Reading substitutions in a minibinder against an ATP cone domain

The starting design is an 80-residue helical minibinder that lies with its first and third helices against the target, an ATP cone domain-containing protein from an unclassified Sphingobacterium. Nothing here was measured: every structure and outcome comes from computational prediction.

Target: MLVKKYSGELVPFNSDSLRHSLTRSGANNEQVEKVYTQIKEKLFDGISTRELYQLAFEALKSQRNSFAARYSLKKHFVN

Starting design: SEEEEEEEEEEEIEELMRKIMAAGEKVIRSEDSNPKAFKKFLKKSRKFKKKIKKLMTPEQYEEYKSLFQFFELIVELNLQ

In silico complex, binder last:
Amino acid sequence: MLVKKYSGELVPFNSDSLRHSLTRSGANNEQVEKVYTQIKEKLFDGISTRELYQLAFEALKSQRNSFAARYSLKKHFVN
Amino acid sequence: SEEEEEEEEEEEIEELMRKIMAAGEKVIRSEDSNPKAFKKFLKKSRKFKKKIKKLMTPEQYEEYKSLFQFFELIVELNLQ
Repeated sequence: MLVKKYSGELVPFNSDSLRHSLTRSGANNEQVEKVYTQIKEKLFDGISTRELYQLAFEALKSQRNSFAARYSLKKHFVN
Repeated sequence: SEEEEEEEEEEEIEELMRKIMAAGEKVIRSEDSNPKAFKKFLKKSRKFKKKIKKLMTPEQYEEYKSLFQFFELIVELNLQ
């Protein structure tokens, strides 16, 4: 798969790198497939690095917000 | 107070995320390879990961770290 840099240059990108990164985290298969599927559905040949960057950043925000909600509940019960 | 402490931590994390977003965008929007901007991005990323690690369980952090590593790889593509 090719991604497009801001300059317009096309560079090869292996979408399996996303799956491998998630698997190395120790995430279970359901979590890996969920995140991978959400991003893969928006991937297309020639997608810009900026678009990939925004997709990944949105995923990071969503995952952090989910963990922050759980952290707040945990803190209240522990105290 | 616990509510004030939580709000300050949330604001600090959100601000650092905004700074990381801006730092990565600078690398991505460079027409030429910009390894200096990438080094600054990685430095901010390391600081953020240290802070967020304290706010997550070890399992949550490993999931988050993996997604963050992919995010860093996307930024690194602009050095090729």

Binder M17, M21, L67, F71 and I74 cover a largely nonpolar patch around target Y53, F57 and L60. Binder E6 and E25 form salt bridges with target K75 and R50. Each variant is compared with the baseline, the best design so far. Residues are the binder's unless marked as the target's.

Problem: What follows from E14->I and I28->M in helix 1, with F71->E in helix 3?

Solution: The variant is predicted to be severely damaging, and has no reliable placement. F71 rests against target Y53, A56, F57 and L60, where burying a carboxylate would probably be costly. I28 also meets target Y53, while E14 only grazes target R64.

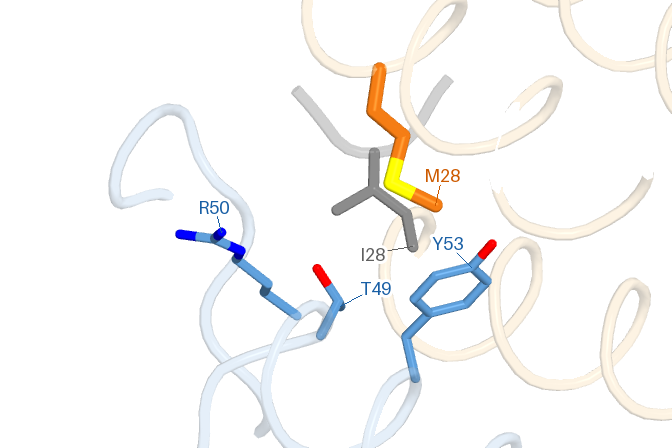
I28->M near target T49, R50 and Y53, overlaid on the baseline pose, with the old side chain gray, the new orange and target residues blue. These views use one predicted model apiece and draw its polar contacts as dashes; the text follows the consensus of the predictions, so the two can differ.

Problem: How does the design fare with E25->D, E31->D and L67->N?

Solution: It is predicted to bind worse, and its position becomes uncertain. Asparagine brings a polar amide where L67 meets target A59 and L60, and the shorter D25 may not reach target R50. E31 is peripheral.

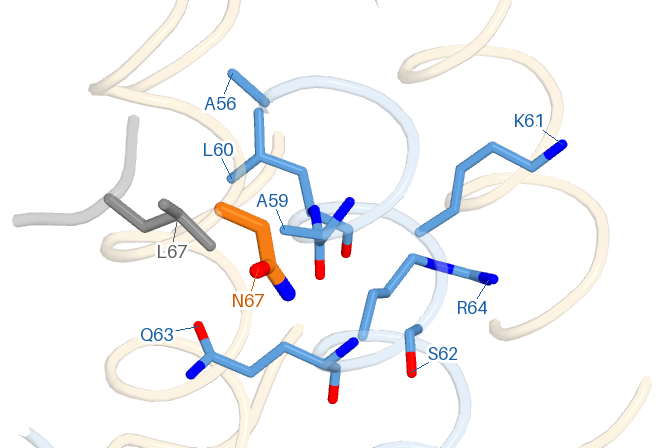
L67->N near target A59 and L60, overlaid on the baseline pose.

Problem: What happens in helix 1 with I13->V and E14->D?

Solution: The pair is predicted to be tolerated. V13 keeps the contact with target R64, and D14 turns a glancing touch into a salt bridge with it, for no net gain. The baseline stands.

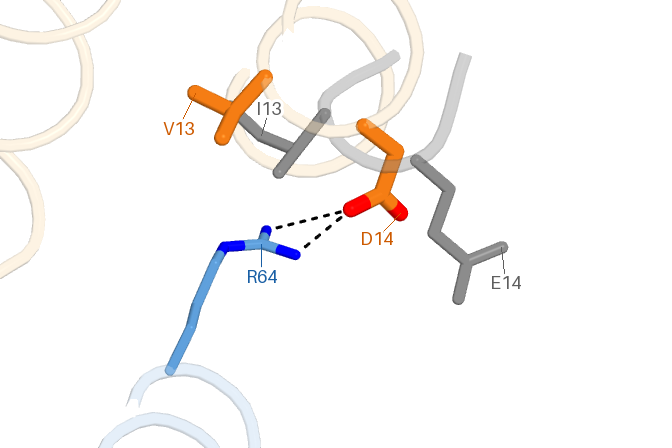
I13->V and E14->D beside target R64.

Problem: What do I20->A, E25->S and M56->I do together?

Solution: The calculation strongly disfavors them and finds no dependable pose. Serine cannot replace the salt bridge from E25 to target R50. The other substitutions trim I20 beside target Y53 and reshape the loop contact with target F67, so the cause may be shared.

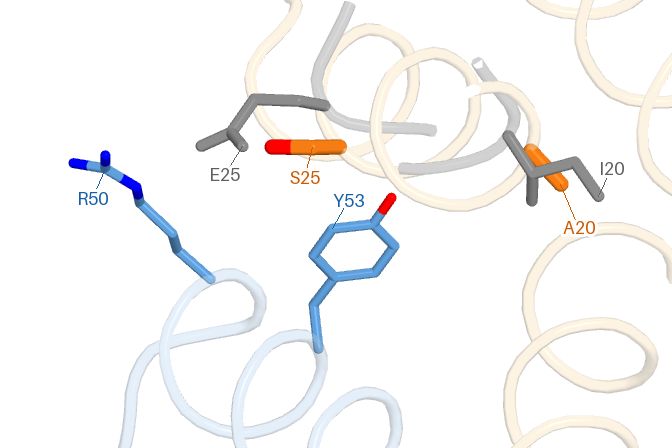
E25->S and I20->A near target R50 and Y53, overlaid on the baseline pose.

Problem: What is the effect of E6->M, F68->Y and F70->A?

Solution: Binding is predicted to be much worse, with the arrangement unresolved. Alanine probably leaves a gap where F70 meets target L18 and A56. Methionine also gives up the charge pairing with target K75, and Y68 adds a hydroxyl near target L60.

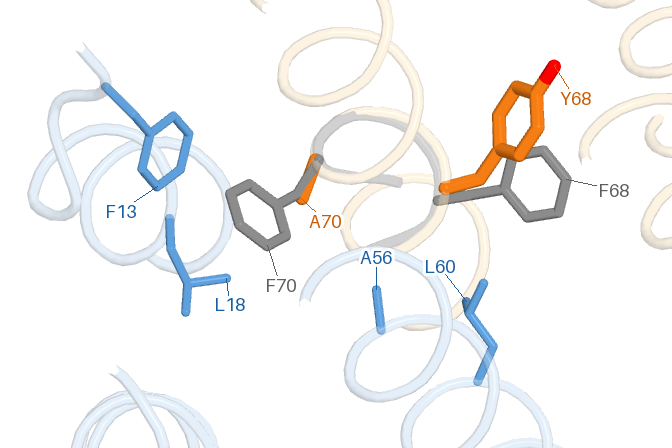
F70->A and F68->Y near target L18, A56 and L60, overlaid on the baseline pose.

Problem: How do E10->D, L67->M and F71->R compare with the baseline?

Solution: They are computed to be highly unfavorable, yielding no trustworthy complex. Both charges have now accompanied a large loss at position 71, suggesting that the patch around target Y53 and F57 needs a nonpolar partner. Neither variant isolates that position.

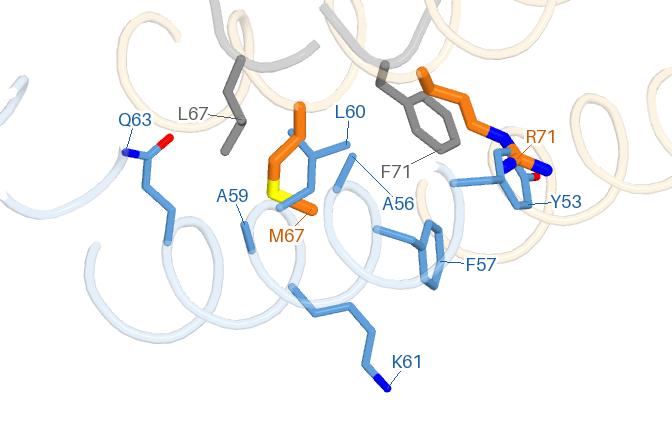
L67->M and F71->R near target Y53, F57 and L60, overlaid on the baseline pose.

Problem: What comes of Q60->V, F68->R and L77->E, all in helix 3?

Solution: The set is predicted to be damaging, and the binder cannot be placed reliably. Charges replace greasy side chains against target L60 (from F68) and target F13 and T49 (from L77), plausibly a poor exchange. Q60->V also alters a contact with target F67.

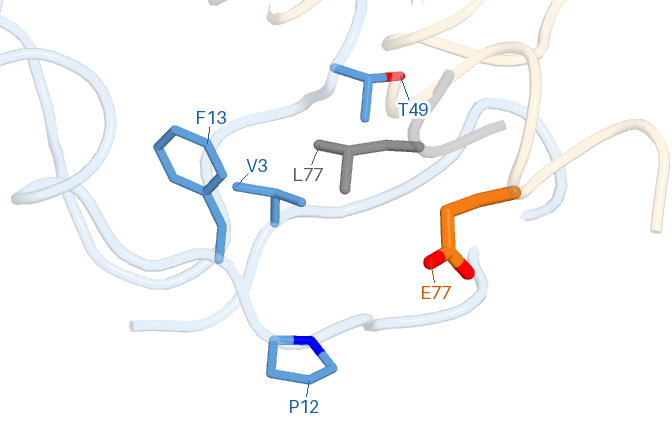
L77->E near target F13 and T49, overlaid on the baseline pose.

Problem: How does the calculation treat E25->S, L67->I and F70->Y?

Solution: It disfavors them heavily, leaving the pose in doubt. The bridge to target R50 is again removed, isoleucine branches closer to the backbone than leucine, and tyrosine adds a hydroxyl near nonpolar target L18 and A56. Any of these could matter.

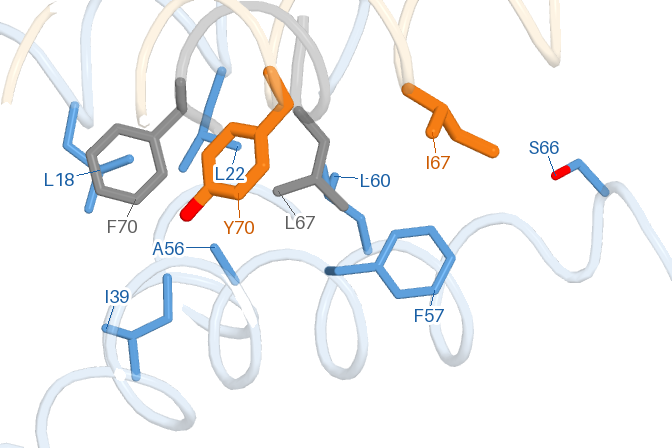
F70->Y and L67->I with target L18, L22, A56 and L60.

Problem: What results from R29->E and F68->E?

Solution: The variant is predicted to bind worse, with no convincing pose. Reversing the charge at position 29 might relieve repulsion from target R50, but arginine also leans on target Y6. Meanwhile, E68 puts a charge where a ring met target L60.

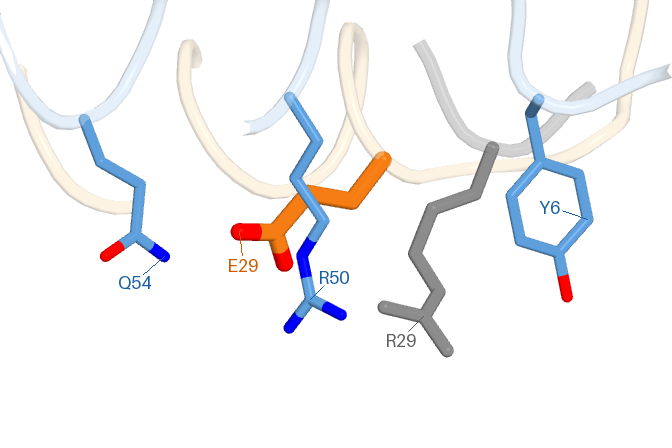
R29->E near target Y6 and R50, overlaid on the baseline pose.

Problem: What changes with M21->F, S66->A and Q69->E?

Solution: This combination is predicted to be advantageous and becomes the baseline. F21 retains methionine's contacts with target Y53 and F57, including a backbone hydrogen bond to the former. A66 brushes a wider area, now including target A27 and V35, and E69 settles against target L22 and S25. A closer fit at several sites may explain the gain.

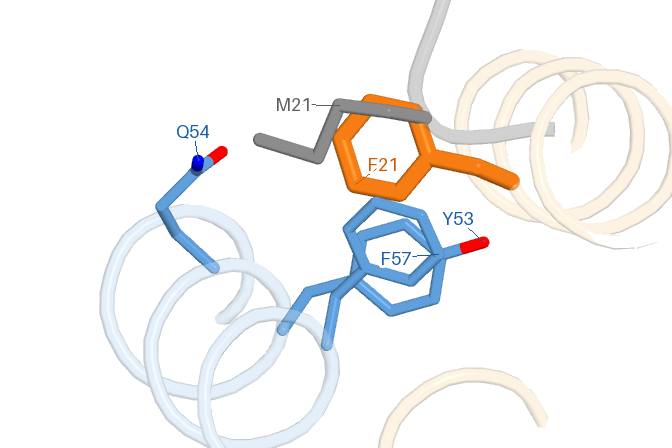
M21->F beside target Y53 and F57.

Problem: On this baseline, what do E25->K, F68->V and F70->Y do?

Solution: They are computed to be very unfavorable, and no placement is reliable. K25 would face target R50 with like charge, and Y70 would bring a hydroxyl toward target L18, I39 and A56. F68 no longer holds a lasting target contact, though it could matter to the fold.

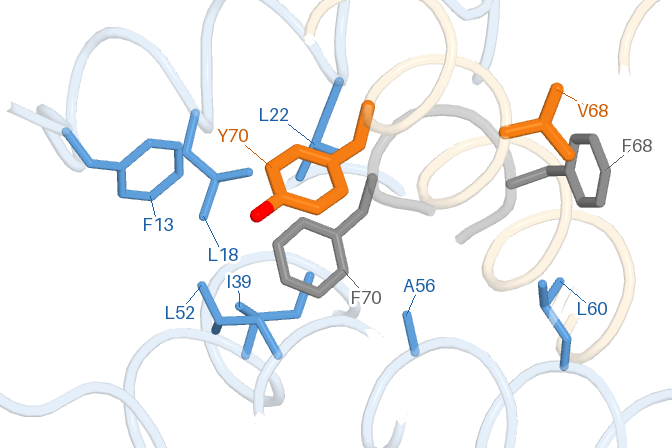
F70->Y and F68->V near target L18, I39, A56 and L60, overlaid on the baseline pose.

Problem: What is the outcome of F21->P with E69->D?

Solution: Predicted binding is about unchanged, so the baseline stays. Although proline usually strains helices, P21 keeps the backbone hydrogen bond to target Y53 and meets target F57 and L60 as the binder shifts. D69 lets go of target L22 and S25 and only skims target S21.

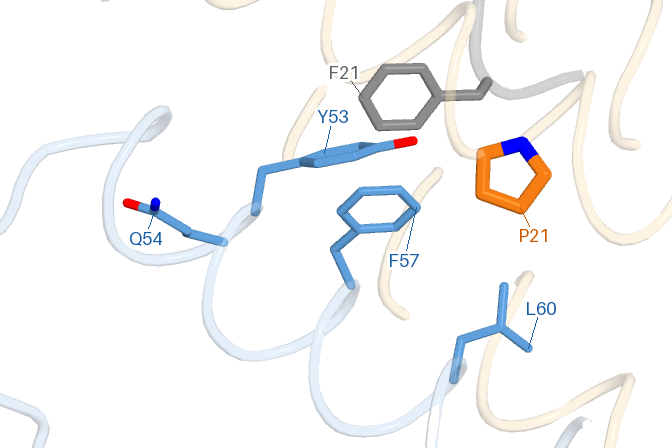
F21->P among target Y53, F57 and L60.

Problem: What about E6->G and E14->K?

Solution: The calculation is indifferent, and neither is kept. Glycine loses contact with target Y71 and the salt bridge to target K75, while the previously free position 14 reaches target Y71. That bridge seems dispensable, or its loss is offset.

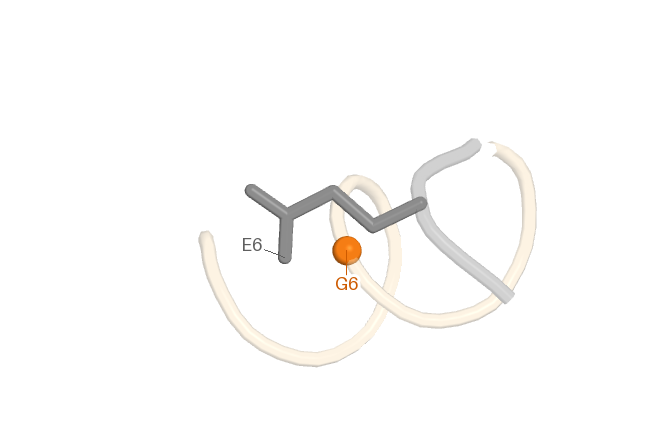
E6->G, with the old binder overlaid on the new pose and no target residue close enough to draw.

Problem: How does the design respond to E2->V, E3->F and F21->Q?

Solution: It is predicted to bind far worse. Q21 keeps the backbone hydrogen bond but stops lying against target Y53, and its polar amide may suit target F57 poorly. V2 loses a faint touch on target K75, and F3 gains target V78. These contacts hardly explain so large a drop.

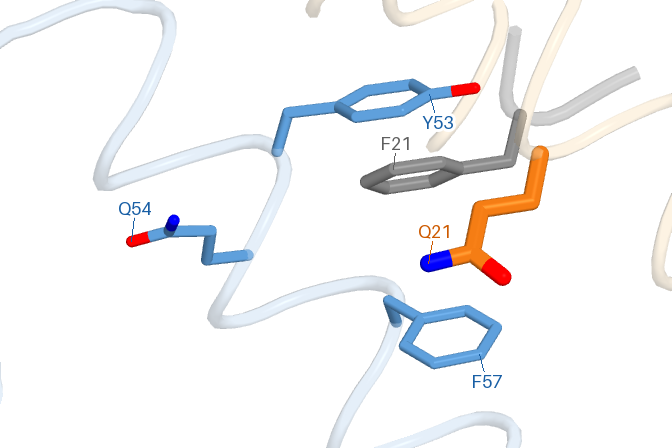
F21->Q beside target Y53 and F57.

Problem: What if F21->Q is paired with I13->E?

Solution: This pair is disfavored by the calculation. Q21 keeps target F57 but loses target Y53, and E13 leaves target R64. Since methionine, phenylalanine and proline all serve at position 21, nonpolar character may matter more there than shape.

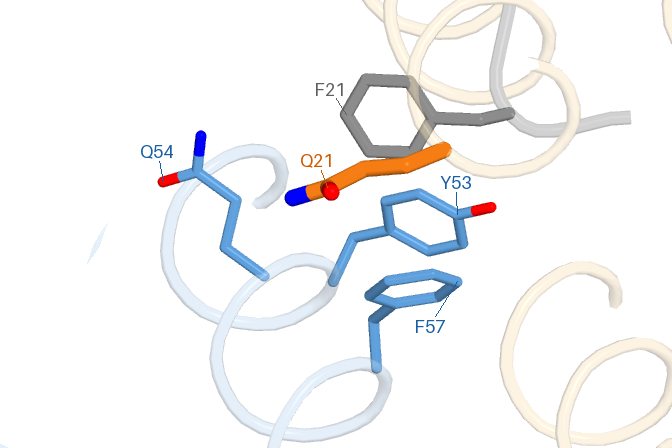
F21->Q with target Y53, Q54 and F57.

Problem: What do E10->S, E59->Q and F70->I bring?

Solution: The variant is predicted to bind much better and is the new baseline. I70 keeps target A56 and trades target L18 and I39 for target L22. The binder repositions: I28 gains target Y6 and K65 gains target S25, while F21 loses target F57 and its hydrogen bond to target Y53. Isoleucine may fit where alanine is too small and aromatic rings too bulky. S10 and Q59 make no lasting contact, but removing their charges could contribute.

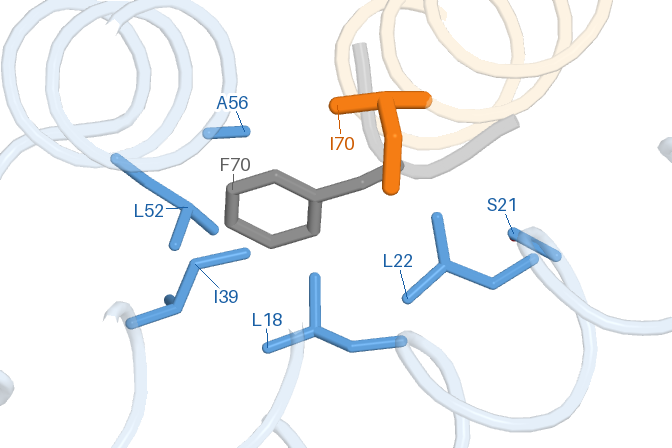
F70->I among target L18, L22 and A56.

Problem: What follows from R18->E and E62->I?

Solution: The pair is computed to be favorable and is carried forward. E18 lies against target H76, which arginine only brushed. Position 62, previously free, now covers target G26 and A27, small residues that plausibly let a nonpolar side chain approach closely. E6 also gains a salt bridge to target R70, and I28 reaches target F77.

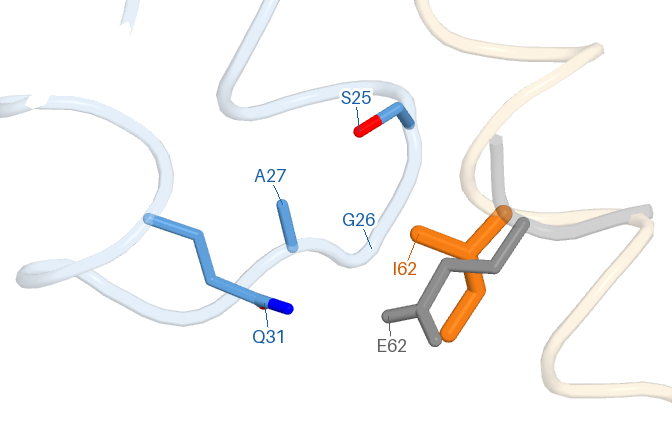
E62->I beside target G26 and A27.

Problem: How do I28->L and the loop substitution D32->E fare?

Solution: They are predicted to be tolerated, without displacing the baseline. Leucine meets target Y6 and F77 as isoleucine does, and position 32 stays clear of the target.

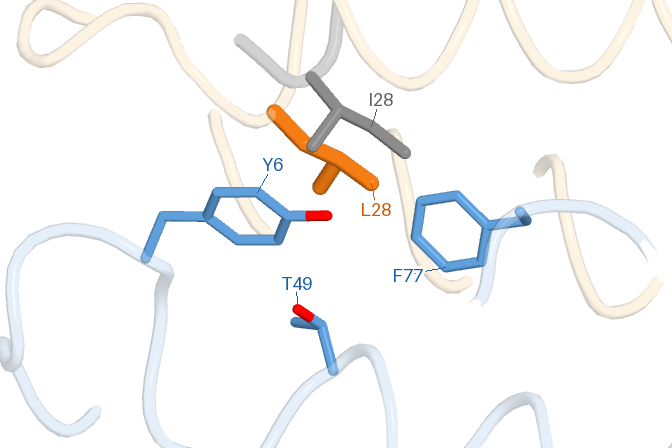
I28->L with target Y6 and F77.

Problem: What happens when I28->L comes with R29->E and Q60->D?

Solution: The calculation disfavors this variant. E29 loses target Y6, L28 loses target F77, and the bridge from E6 to target R70 disappears. Since L28 was just tolerated and position 60 makes no lasting contact, R29->E is the likeliest cause.

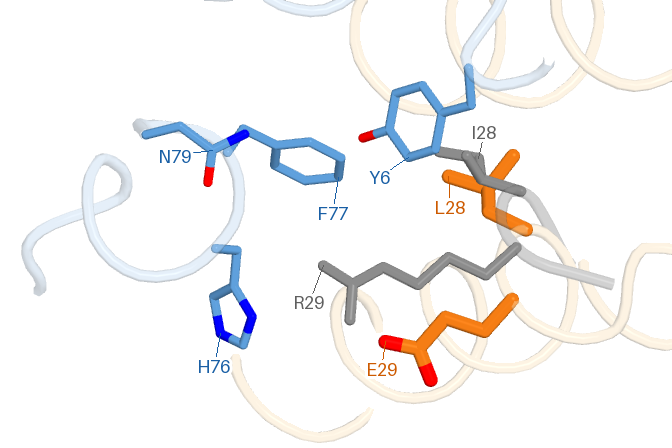
I28->L and R29->E near target Y6 and F77.

The best design overall carries E10->S, R18->E, M21->F, E59->Q, E62->I, S66->A, Q69->E and F70->I. It is predicted to bind far better than the start, with a confidently modelled interface.

Final design: SEEEEEEEESEEIEELMEKIFAAGEKVIRSEDSNPKAFKKFLKKSRKFKKKIKKLMTPQQYIEYKALFEIFELIVELNLQ

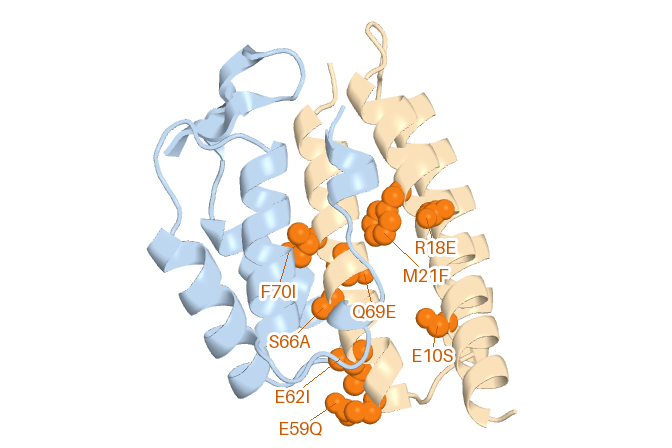
The final complex, with the target pale blue, the binder pale orange and side chains that differ from the start as orange spheres.

For this target, the predictions favor a nonpolar face on helix 3. L67, F71 and I74 surround target Y53, a medium aliphatic I70 meets target L22 and A56, and L73 and L77 cover target F13. A small A66 sits by target L60, and I62 extends the surface to target G26 and A27. In helix 1, they favor a nonpolar residue at 21, finally beside target L73 and H76, and isoleucine or leucine at 28 against target Y6 and F77.

Polar contacts line the rim: E69 pairs with target R24, N78 hydrogen-bonds to target T49, and E25 and R29 lean on target F77 and Y6, respectively. The calculations argue against charge at 71 or 77, alanine or tyrosine at 70, glutamine at 21, glutamate at 29, and replacing E25, L67 or F68, although each was tried only alongside other substitutions.